# Antibody recognition of a small heat shock protein domain

The starting design was an antibody Fv modelled against the strands and loops of an SHSP domain-containing protein from Acidobacteriota.

Target: MAFARWDPIRDLLAIQQRLAQFAPGPTGWVPPVDLHETAEQYILIAEVPGLQRDDLEIRLHDGHLVLSGVRREPPVACEQYHRIERGHGSFSRTFHLPLPVDADRIVADLRDGVLTISCPKSDSVSRRIQVK

Starting design: VH: DVQLQESGPSLVKPSQTLSLTCSVTGDSITRGYWSWIRKFPGNRLEYMGYVNYSGGTSYNPSLKSRISITRDTSKNQYYLDLNSVTTEDTATYYCANTNNGYWGQGTLVTVSA VL: DIVLTQSPATLSVTPGNSVSLSCRASQSVLIVLHWYQQKSHESPRLLIKYADALMSGIPSRFSGSGSGTDFTLSINSVETEDFGMYFCQQSNIYGTTFGGGTKLEIK

Computed backbone of the complex, before any changes:
């Protein structure tokens, strides 16, 4: 077991996420999300088909990026169904950002049902501190 | 003051490995991202890759089979190895921390028989 | 790969006049677009980060604007020390790329 690089909490969360995807229905939906890090930013990419900007909320709190929103139930009047596989309801996803980000420069783009959040890293930190 | 300084050979024969060292003073390479960038004749810049604060690396896909970037935190140095060079690898090689705008002076490496 | 196209390739200007340099990305980079100056025999100098954030020690005659795919570096009242090469740079999940550069030269 690679102790420093293996994280059992991460593995459990991944299993939980997969299990949620196999239990579709009115109890909830969770968007698939990738979080990437480059030298200059964190990039979050979320698949949120059919959601509008007003359905989504992005917050930064204590170094955690919080993506939340609602996938509304379709306004259909049909009383009969043959198959229902689409989930709906409120969701919230939280992502730890290990390095500080510049909150004033976080931007998000929603295009073709894909949300991209750019979180530029802060300019501070790499300073030598003299010991007196 | 943060300073980066490239060192290594200025002439390398085709098919050999180009090896360069970046010596960093005034900051620790255990913080941030530490890159190699090269400038070809004709002023084209190419980002080669980085090693980051945790020792993680990322490489330009066009170089991925030939490039290795490593570090020695006890010496505060990081390194470029580029295998199987050709004359098209002739360039000025820079080490850099681009997020903070720190660049070395650059070292011209010529690949020639 | 995101291609950054800079135009014009060469820009001749009389000192005291103002200029604008263009960088166009093949797809959106949101605001993560940076500008560098490189004079002959010198290392690149970072001028502007994130489209419009002027770096410390860079003269206020430099400014940047744009988002998405179209970005501009503006130099008000060009001085003789401003001549040289200018590059734009972006980083995304597919990698880091540079533009081909604009040479700013004396008219």
């Amino acid at each position: 077991m690679a102790f420093a690089r293996w994280d059992p909490i991460r593995d459990l969360l991944a299993i939980q996420q997969r299990l949620a995807q196999f239990a579709p229905g009115p109890t909830g939906w969770v968007p698939p999300v990738d979080l990437h890090e480059t030298a200059e930013q964190y990039i979050l990419i979320a698949e949120v088909p059919g959601l509008q900007r007003d359905d989504l909320e992005i917050r930064l709190h204590d170094g955690h990026l919080v993506l939340s929103g609602v996938r509304r139930e379709p306004p259909v009047a049909c009383e009969q169904y043959h198959r229902i596989e689409r989930g709906h309801g409120s969701f919230s996803r939280t992502f730890h950002l290990p390095l500080p980000v510049d909150a004033d420069r976080i931007v998000a783009d929603l295009r073709d049902g894909v949300l991209t959040i750019s979180c530029p890293k802060s300019d501070s930190v790499s300073r030598r501190i003299q010991v007196k | 003051d943060v300073q980066l300084q490239e060192s290594g050979p200025s002439l390398v024969k085709p098919s050999q490995t180009l090896s360069l060292t970046c010596s960093v003073t005034g900051d620790s390479i255990t913080r941030g991202y530490w890159s190699w960038i090269r400038k070809f004749p004709g002023n084209r810049l190419e980002y080669m890759g980085y090693v980051n604060y945790s020792g993680g690396t990322s490489y330009n896909p066009s170089l991925k089979s030939r490039i290795s970037i490593t570090r020695d935190t006890s010496k505060n140095q990081y390194y470029l190895d580029l295998n199987s060079v050709t004359t098209e690898d002739t360039a000025t090689y820079y080490c850099a921390n681009t997020n903070n705008g720190y660049w070395g002076q650059g070292t011209l490496v010529t690949v020639s028989a | 790969d995101i291609v950054l196209t800079q135009s014009p390739a060469t820009l001749s200007v009389t000192p005291g006049n103002s200029v604008s340099l263009s960088c166009r990305a093949s797809q959106s980079v949101l605001i993560v677009l940076h500008w560098y100056q490189q004079k002959s025999h010198e290392s690149p100098r970072l001028l502007i980060k994130y489209a419009d954030a002027l770096m410390s020690g860079i003269p206020s005659r430099f400014s940047g604007s744009g988002s998405g795919t179209d970005f501009t570096l503006s130099i008000n009242s060009v001085e003789t020390e401003d001549f040289g090469m200018y590059f734009c740079q972006q980083s995304n999940i597919y990698g880091t790329t540079f533009g081909g550069g604009t040479k700013l030269e004396i008219k």

All structures and changes in binding were computed, with no laboratory measurement. Numbering is sequential along each chain. Binder residues are marked heavy or light, and unmarked residues belong to the target.

Heavy Y33 and heavy Y53 hydrogen-bonded to E37, while light H34, light Q89 and light S91 converged on E40. CDR-L1 lay against Q41, R105, V107 and D109, and light D52 formed a salt bridge with R105.

## The E40 loop and neighbouring strands

The first candidate, heavy Y33F with light L30Y, increased predicted affinity. In CDR-H1, phenylalanine gave up the hydrogen bond to E37 but still rested against E37, T38 and A39. In CDR-L1, leucine had touched only D109, whereas tyrosine also covered V107, T116 and S118. Broader coverage of the strands may have outweighed the lost bond. This became the current lead.

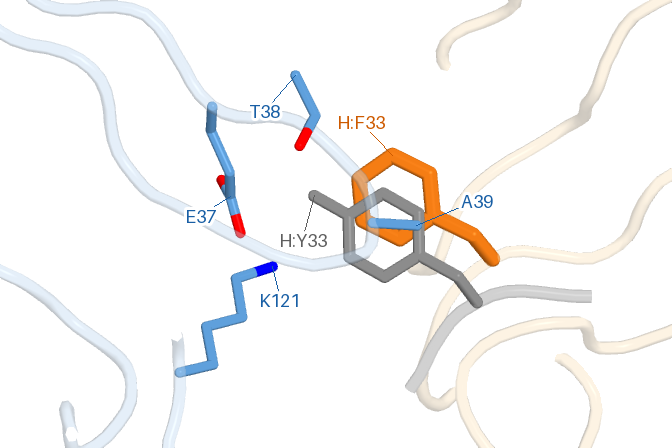
Heavy Y33F is shown near E37, T38 and A39, with the old side chain gray, the new one orange and target residues blue. In every panel, a dashed line is a polar contact in that particular model; some don't hold up in repeat predictions, and the text doesn't count them.

Light Q89Y/I93Q, in CDR-L3, greatly improved predicted binding. Light Q89 had only grazed E40 in the current lead; the longer tyrosine lay against it and formed a hydrogen bond. Light Q93 kept the contacts with H36 and I43 and added I45, while heavy T98 gained a bond to E40. Better satisfaction of that carboxylate was a plausible cause, though neither edit was tested alone. Both were carried forward.

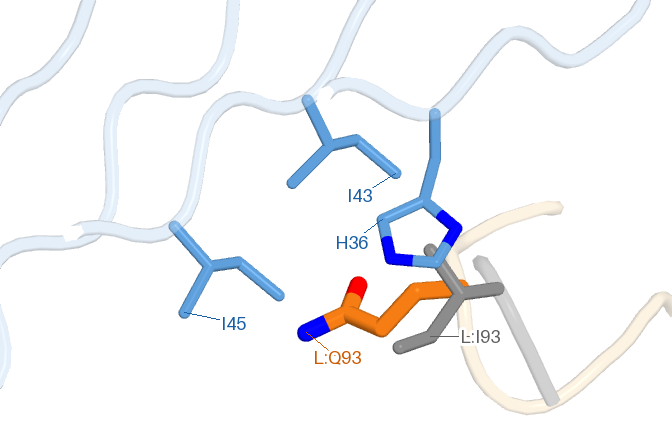
Light I93Q is shown beside target H36, I43 and I45.

Heavy N99Q with light Y50M/S91Y was predicted to be strongly deleterious. Heavy N99 had contacted A39 and E40, light Y50 had bonded to the backbone of E40 and K121, and light S91 to T38 and E40. The candidate could not be placed reliably, so its contacts offered no explanation.

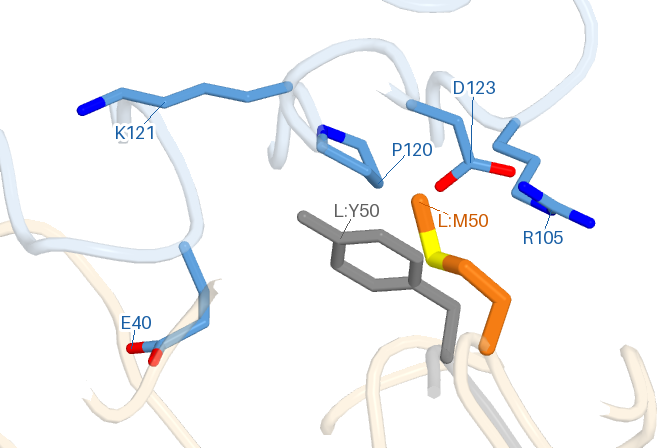
Light Y50M is overlaid on the earlier design's pose, near target E40, R105, P120 and K121.

## The strand face and the E37 flank

With light I31Y/V32F/L33V, predicted affinity increased. Light I31 had touched R105 and P120; tyrosine lay along R105 and V107 and bonded to the R105 backbone. Light F32 extended valine's contact with Q41 to S118 and P120, while light position 33 made no lasting contact in either form. The rings probably let CDR-L1 cover this face more fully, and the candidate became the current lead.

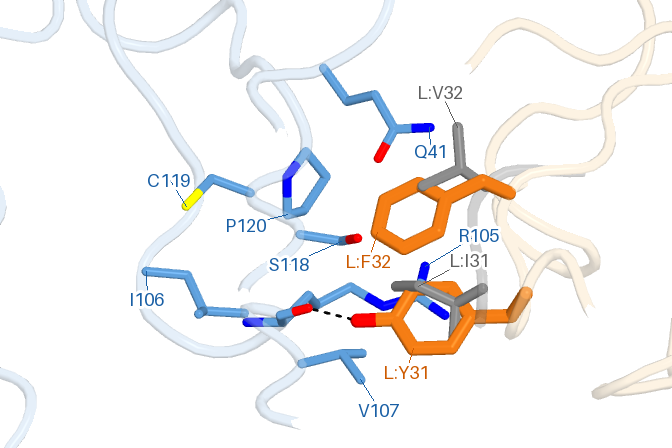
Light I31Y/V32F is shown with target Q41, R105, V107, S118 and P120.

Heavy R31M/Y53K reduced predicted binding and was not kept. Neither residue at heavy position 31 engaged the target steadily. In CDR-H2, lysine replaced tyrosine's hydrogen bond to E37 with a salt bridge but lost the packing against E37, P98 and L99, suggesting that charge did not compensate for the ring.

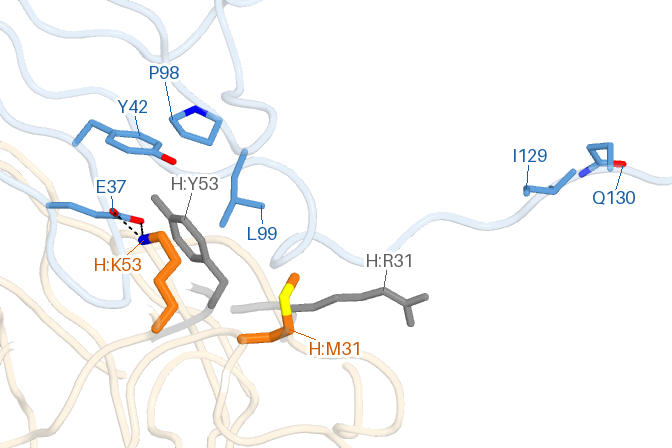
Heavy R31M/Y53K is shown with target E37, Y42, P98 and L99.

Predicted affinity fell sharply with light Y30I/Q93I. Light Y30 had spanned V107, D109 and T116 and bonded to D109; isoleucine reached only V107. Light I93 touched H36 and I43, where glutamine had most recently touched H36 and I45. The smaller CDR-L1 footprint offered one explanation, although either edit could have contributed.

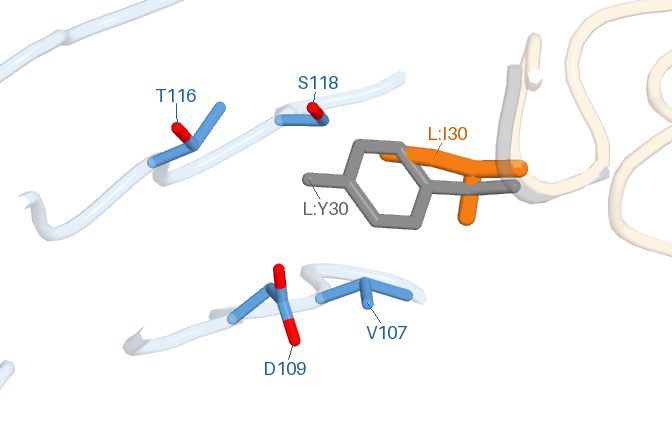
Light Y30I is shown against target V107, D109, T116 and S118.

## The surroundings of T38 and E40

Heavy R31Y with light S91Y greatly reduced predicted binding. Heavy R31 had no stable contact to lose, but light S91 had sat against T38, bonding to it and to E40. A bulky ring may not have fitted there, although no dependable pose emerged to confirm this.

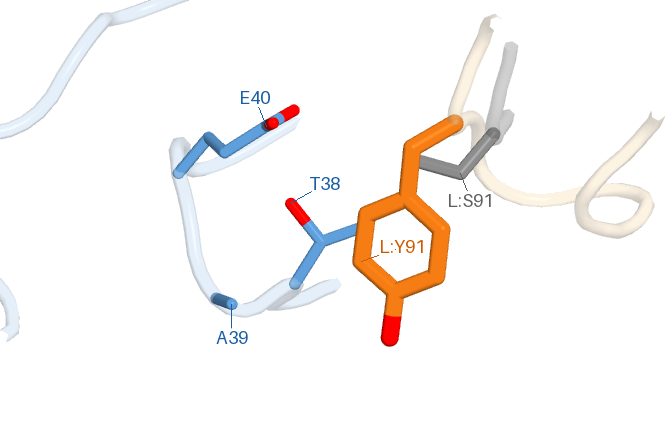
Light S91Y is shown beside target T38, A39 and E40.

Heavy R31V with light H34E/Y89K was predicted to be highly deleterious. Heavy position 31 remained uninvolved. Lysine formed a salt bridge with E40 in place of tyrosine's hydrogen bond and packing, but glutamate put a negative charge beside E40, where histidine had rested. Heavy T98 also lost its bond to E40. Repulsion and lost packing probably outweighed the new ion pair.

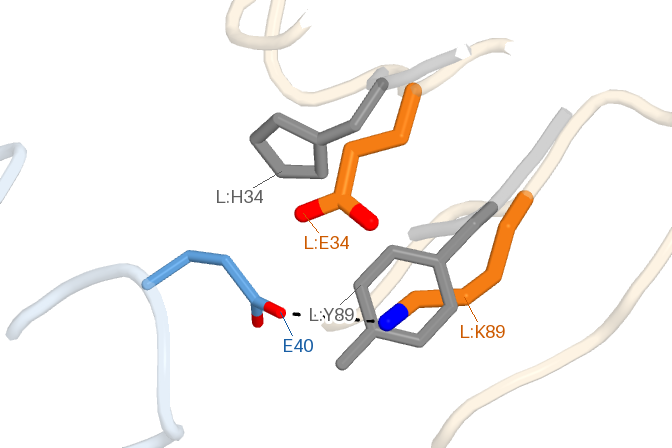
Light H34E/Y89K is shown around target E40.

For light Y31E/S91Q/Q93E, predicted affinity decreased steeply. The edits replaced the ring against R105 and V107, the serine bonded to T38 and E40, and the glutamine beside H36 and I45. No trustworthy pose was obtained, so crowding at light position 91 remained a conjecture.

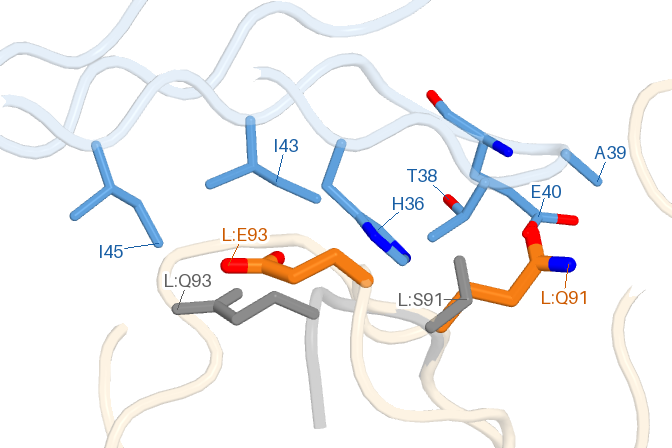
Light S91Q/Q93E is overlaid on the earlier design's pose, near target H36, T38, E40 and I45.

## From the E37 flank to the R105 loop

Heavy Y53T/N99S with light Y31L caused a large drop in predicted binding. Threonine lost tyrosine's hold on E37, P98 and L99. In CDR-H3, serine stayed against A39 and E40 without asparagine's backbone bond to E40. Leucine still touched R105 and V107 but made no bond to the R105 backbone. The cost was probably shared among these sites.

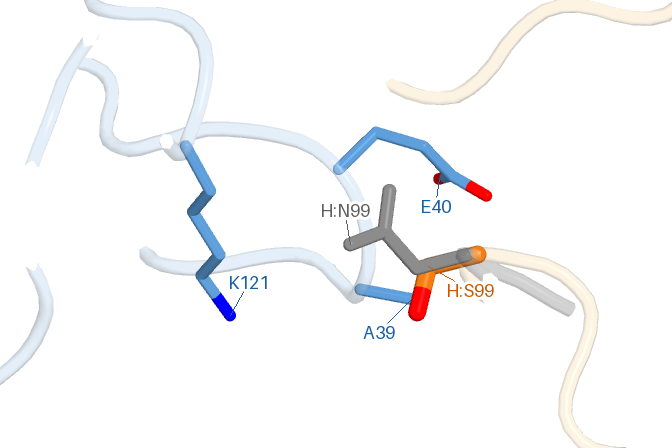
Heavy N99S is shown near target A39, E40 and K121.

Light Y50I/A53D/Y89K markedly decreased predicted affinity. In CDR-L2, isoleucine lacked the hydroxyl for bonding to the backbone of E40 and K121. Aspartate, replacing an alanine that had brushed R105, approached the similarly charged D123. Lysine again paired with E40 in place of tyrosine, apparently without offsetting these changes.

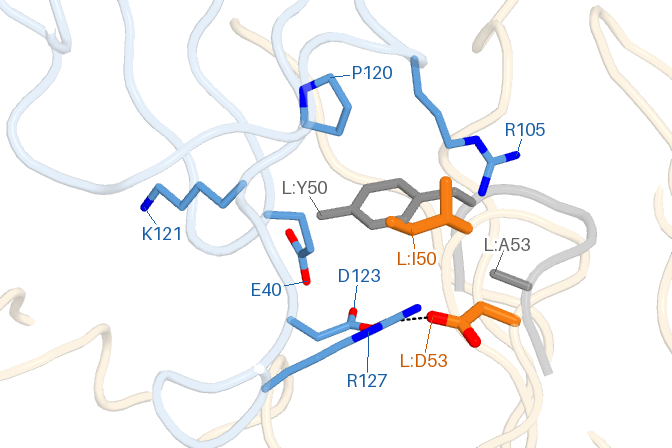
Light Y50I/A53D is shown with target E40, R105, K121 and D123.

Predicted binding was much reduced by light Y30L/Y31I. Leucine retained V107 and D109 but lost T116 and the hydrogen bond to D109. Isoleucine kept V107 and let go of R105. Aliphatic side chains seemed to lack both the reach and the polar tip suited to this partly charged surface.

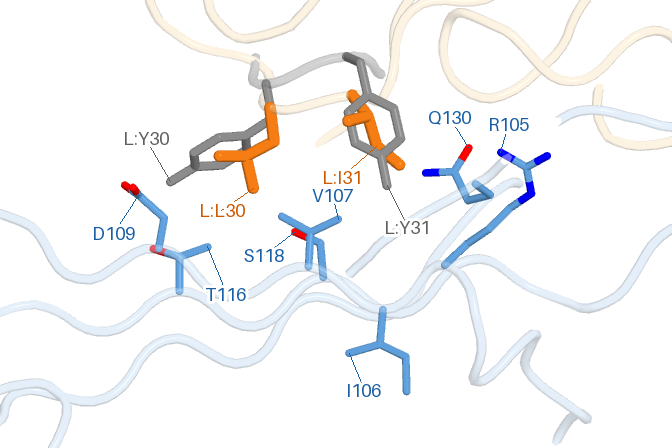
Light Y30L/Y31I is shown over target R105, V107, D109 and T116.

Heavy F33I with light Y31F was predicted to be deleterious. Isoleucine touched only A39, where the ring had also covered E37 and T38. Light F31 preserved the packing on R105 and V107 but lost the bond to the R105 backbone. New CDR-H2 contacts with E37, T38 and Y42 apparently did not make up the difference.

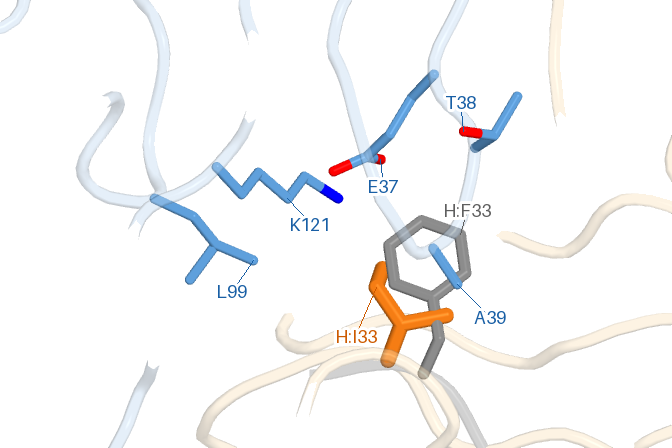
Heavy F33I is shown beside target E37, T38 and A39.

## The surface around S118

Heavy N99T with light F32Y lowered predicted affinity substantially. Threonine bonded to the A39 backbone but lost asparagine's packing on A39 and E40 and its backbone bond to E40. Tyrosine kept phenylalanine's contacts and added bonds to the backbone of R105 and S118, while light Y50 lost its own bond to R105. Disturbance around E40 may have outweighed the additions.

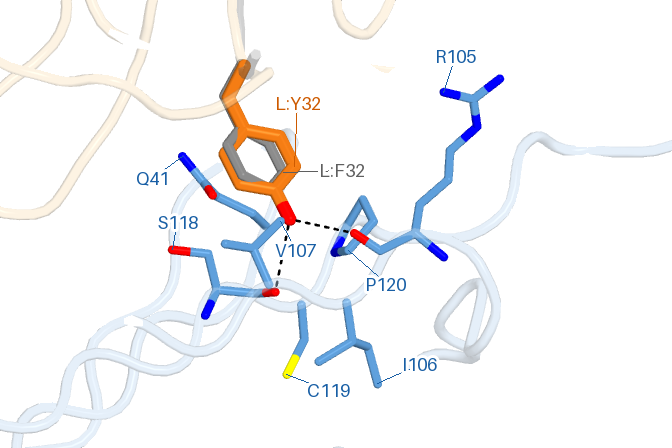
Light F32Y is shown with target Q41, R105, S118 and P120.

Heavy Y53W with light Y30F reduced predicted binding. Tryptophan still bonded to E37 but no longer lay against P98 and L99. Phenylalanine stayed on V107 and D109, exchanged T116 for S118, and lost the D109 hydrogen bond. Light S91 also lost its bonds to T38 and E40, so the cost may have extended beyond the edited sites.

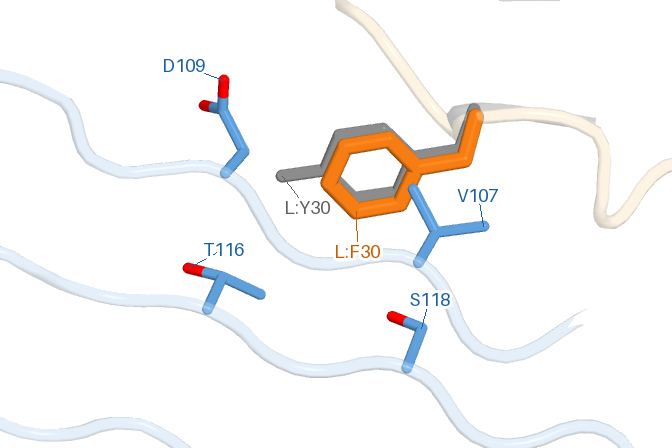
Light Y30F is shown against target V107, D109, T116 and S118.

## The interface as a whole

The best design was the fourth candidate, carrying heavy Y33F and light L30Y/I31Y/V32F/L33V/Q89Y/I93Q. Its interface was confidently modelled, and its predicted binding was far better than at the start.

Final design: VH: DVQLQESGPSLVKPSQTLSLTCSVTGDSITRGFWSWIRKFPGNRLEYMGYVNYSGGTSYNPSLKSRISITRDTSKNQYYLDLNSVTTEDTATYYCANTNNGYWGQGTLVTVSA VL: DIVLTQSPATLSVTPGNSVSLSCRASQSVYYFVHWYQQKSHESPRLLIKYADALMSGIPSRFSGSGSGTDFTLSINSVETEDFGMYFCYQSNQYGTTFGGGTKLEIK

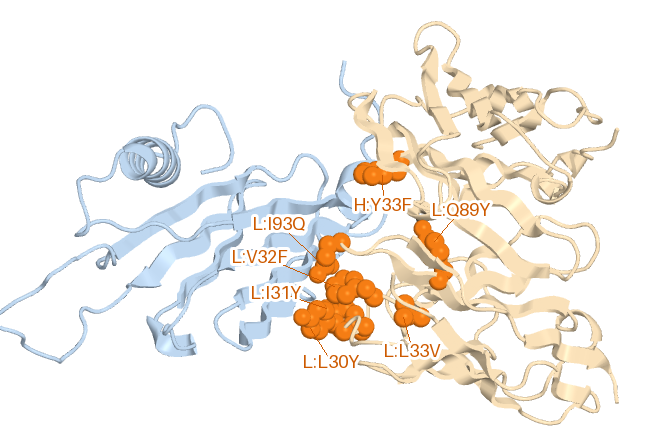
The final complex is shown with the target pale blue, the binder pale orange and side chains that differ from the start as orange spheres.

Because edits always came in groups, preferences at single positions remained inferences. Around E40, the predictions favored neutral hydrogen-bonding partners: tyrosine at light 89, a small serine at light 91, threonine at heavy 98 and asparagine at heavy 99, with tyrosine at light 50 reaching the target backbone. Across the strands, they favored tyrosines at light 30 and 31, bonding to D109 and the R105 backbone, alongside phenylalanine at light 32 and glutamine at light 93. Beside E37, they favored phenylalanine at heavy 33 and tyrosine at heavy 53.

The predictions disfavored candidates that enlarged light S91, placed acids near E40 or D123, or traded interface rings for aliphatic side chains or lysine, even when a salt bridge resulted.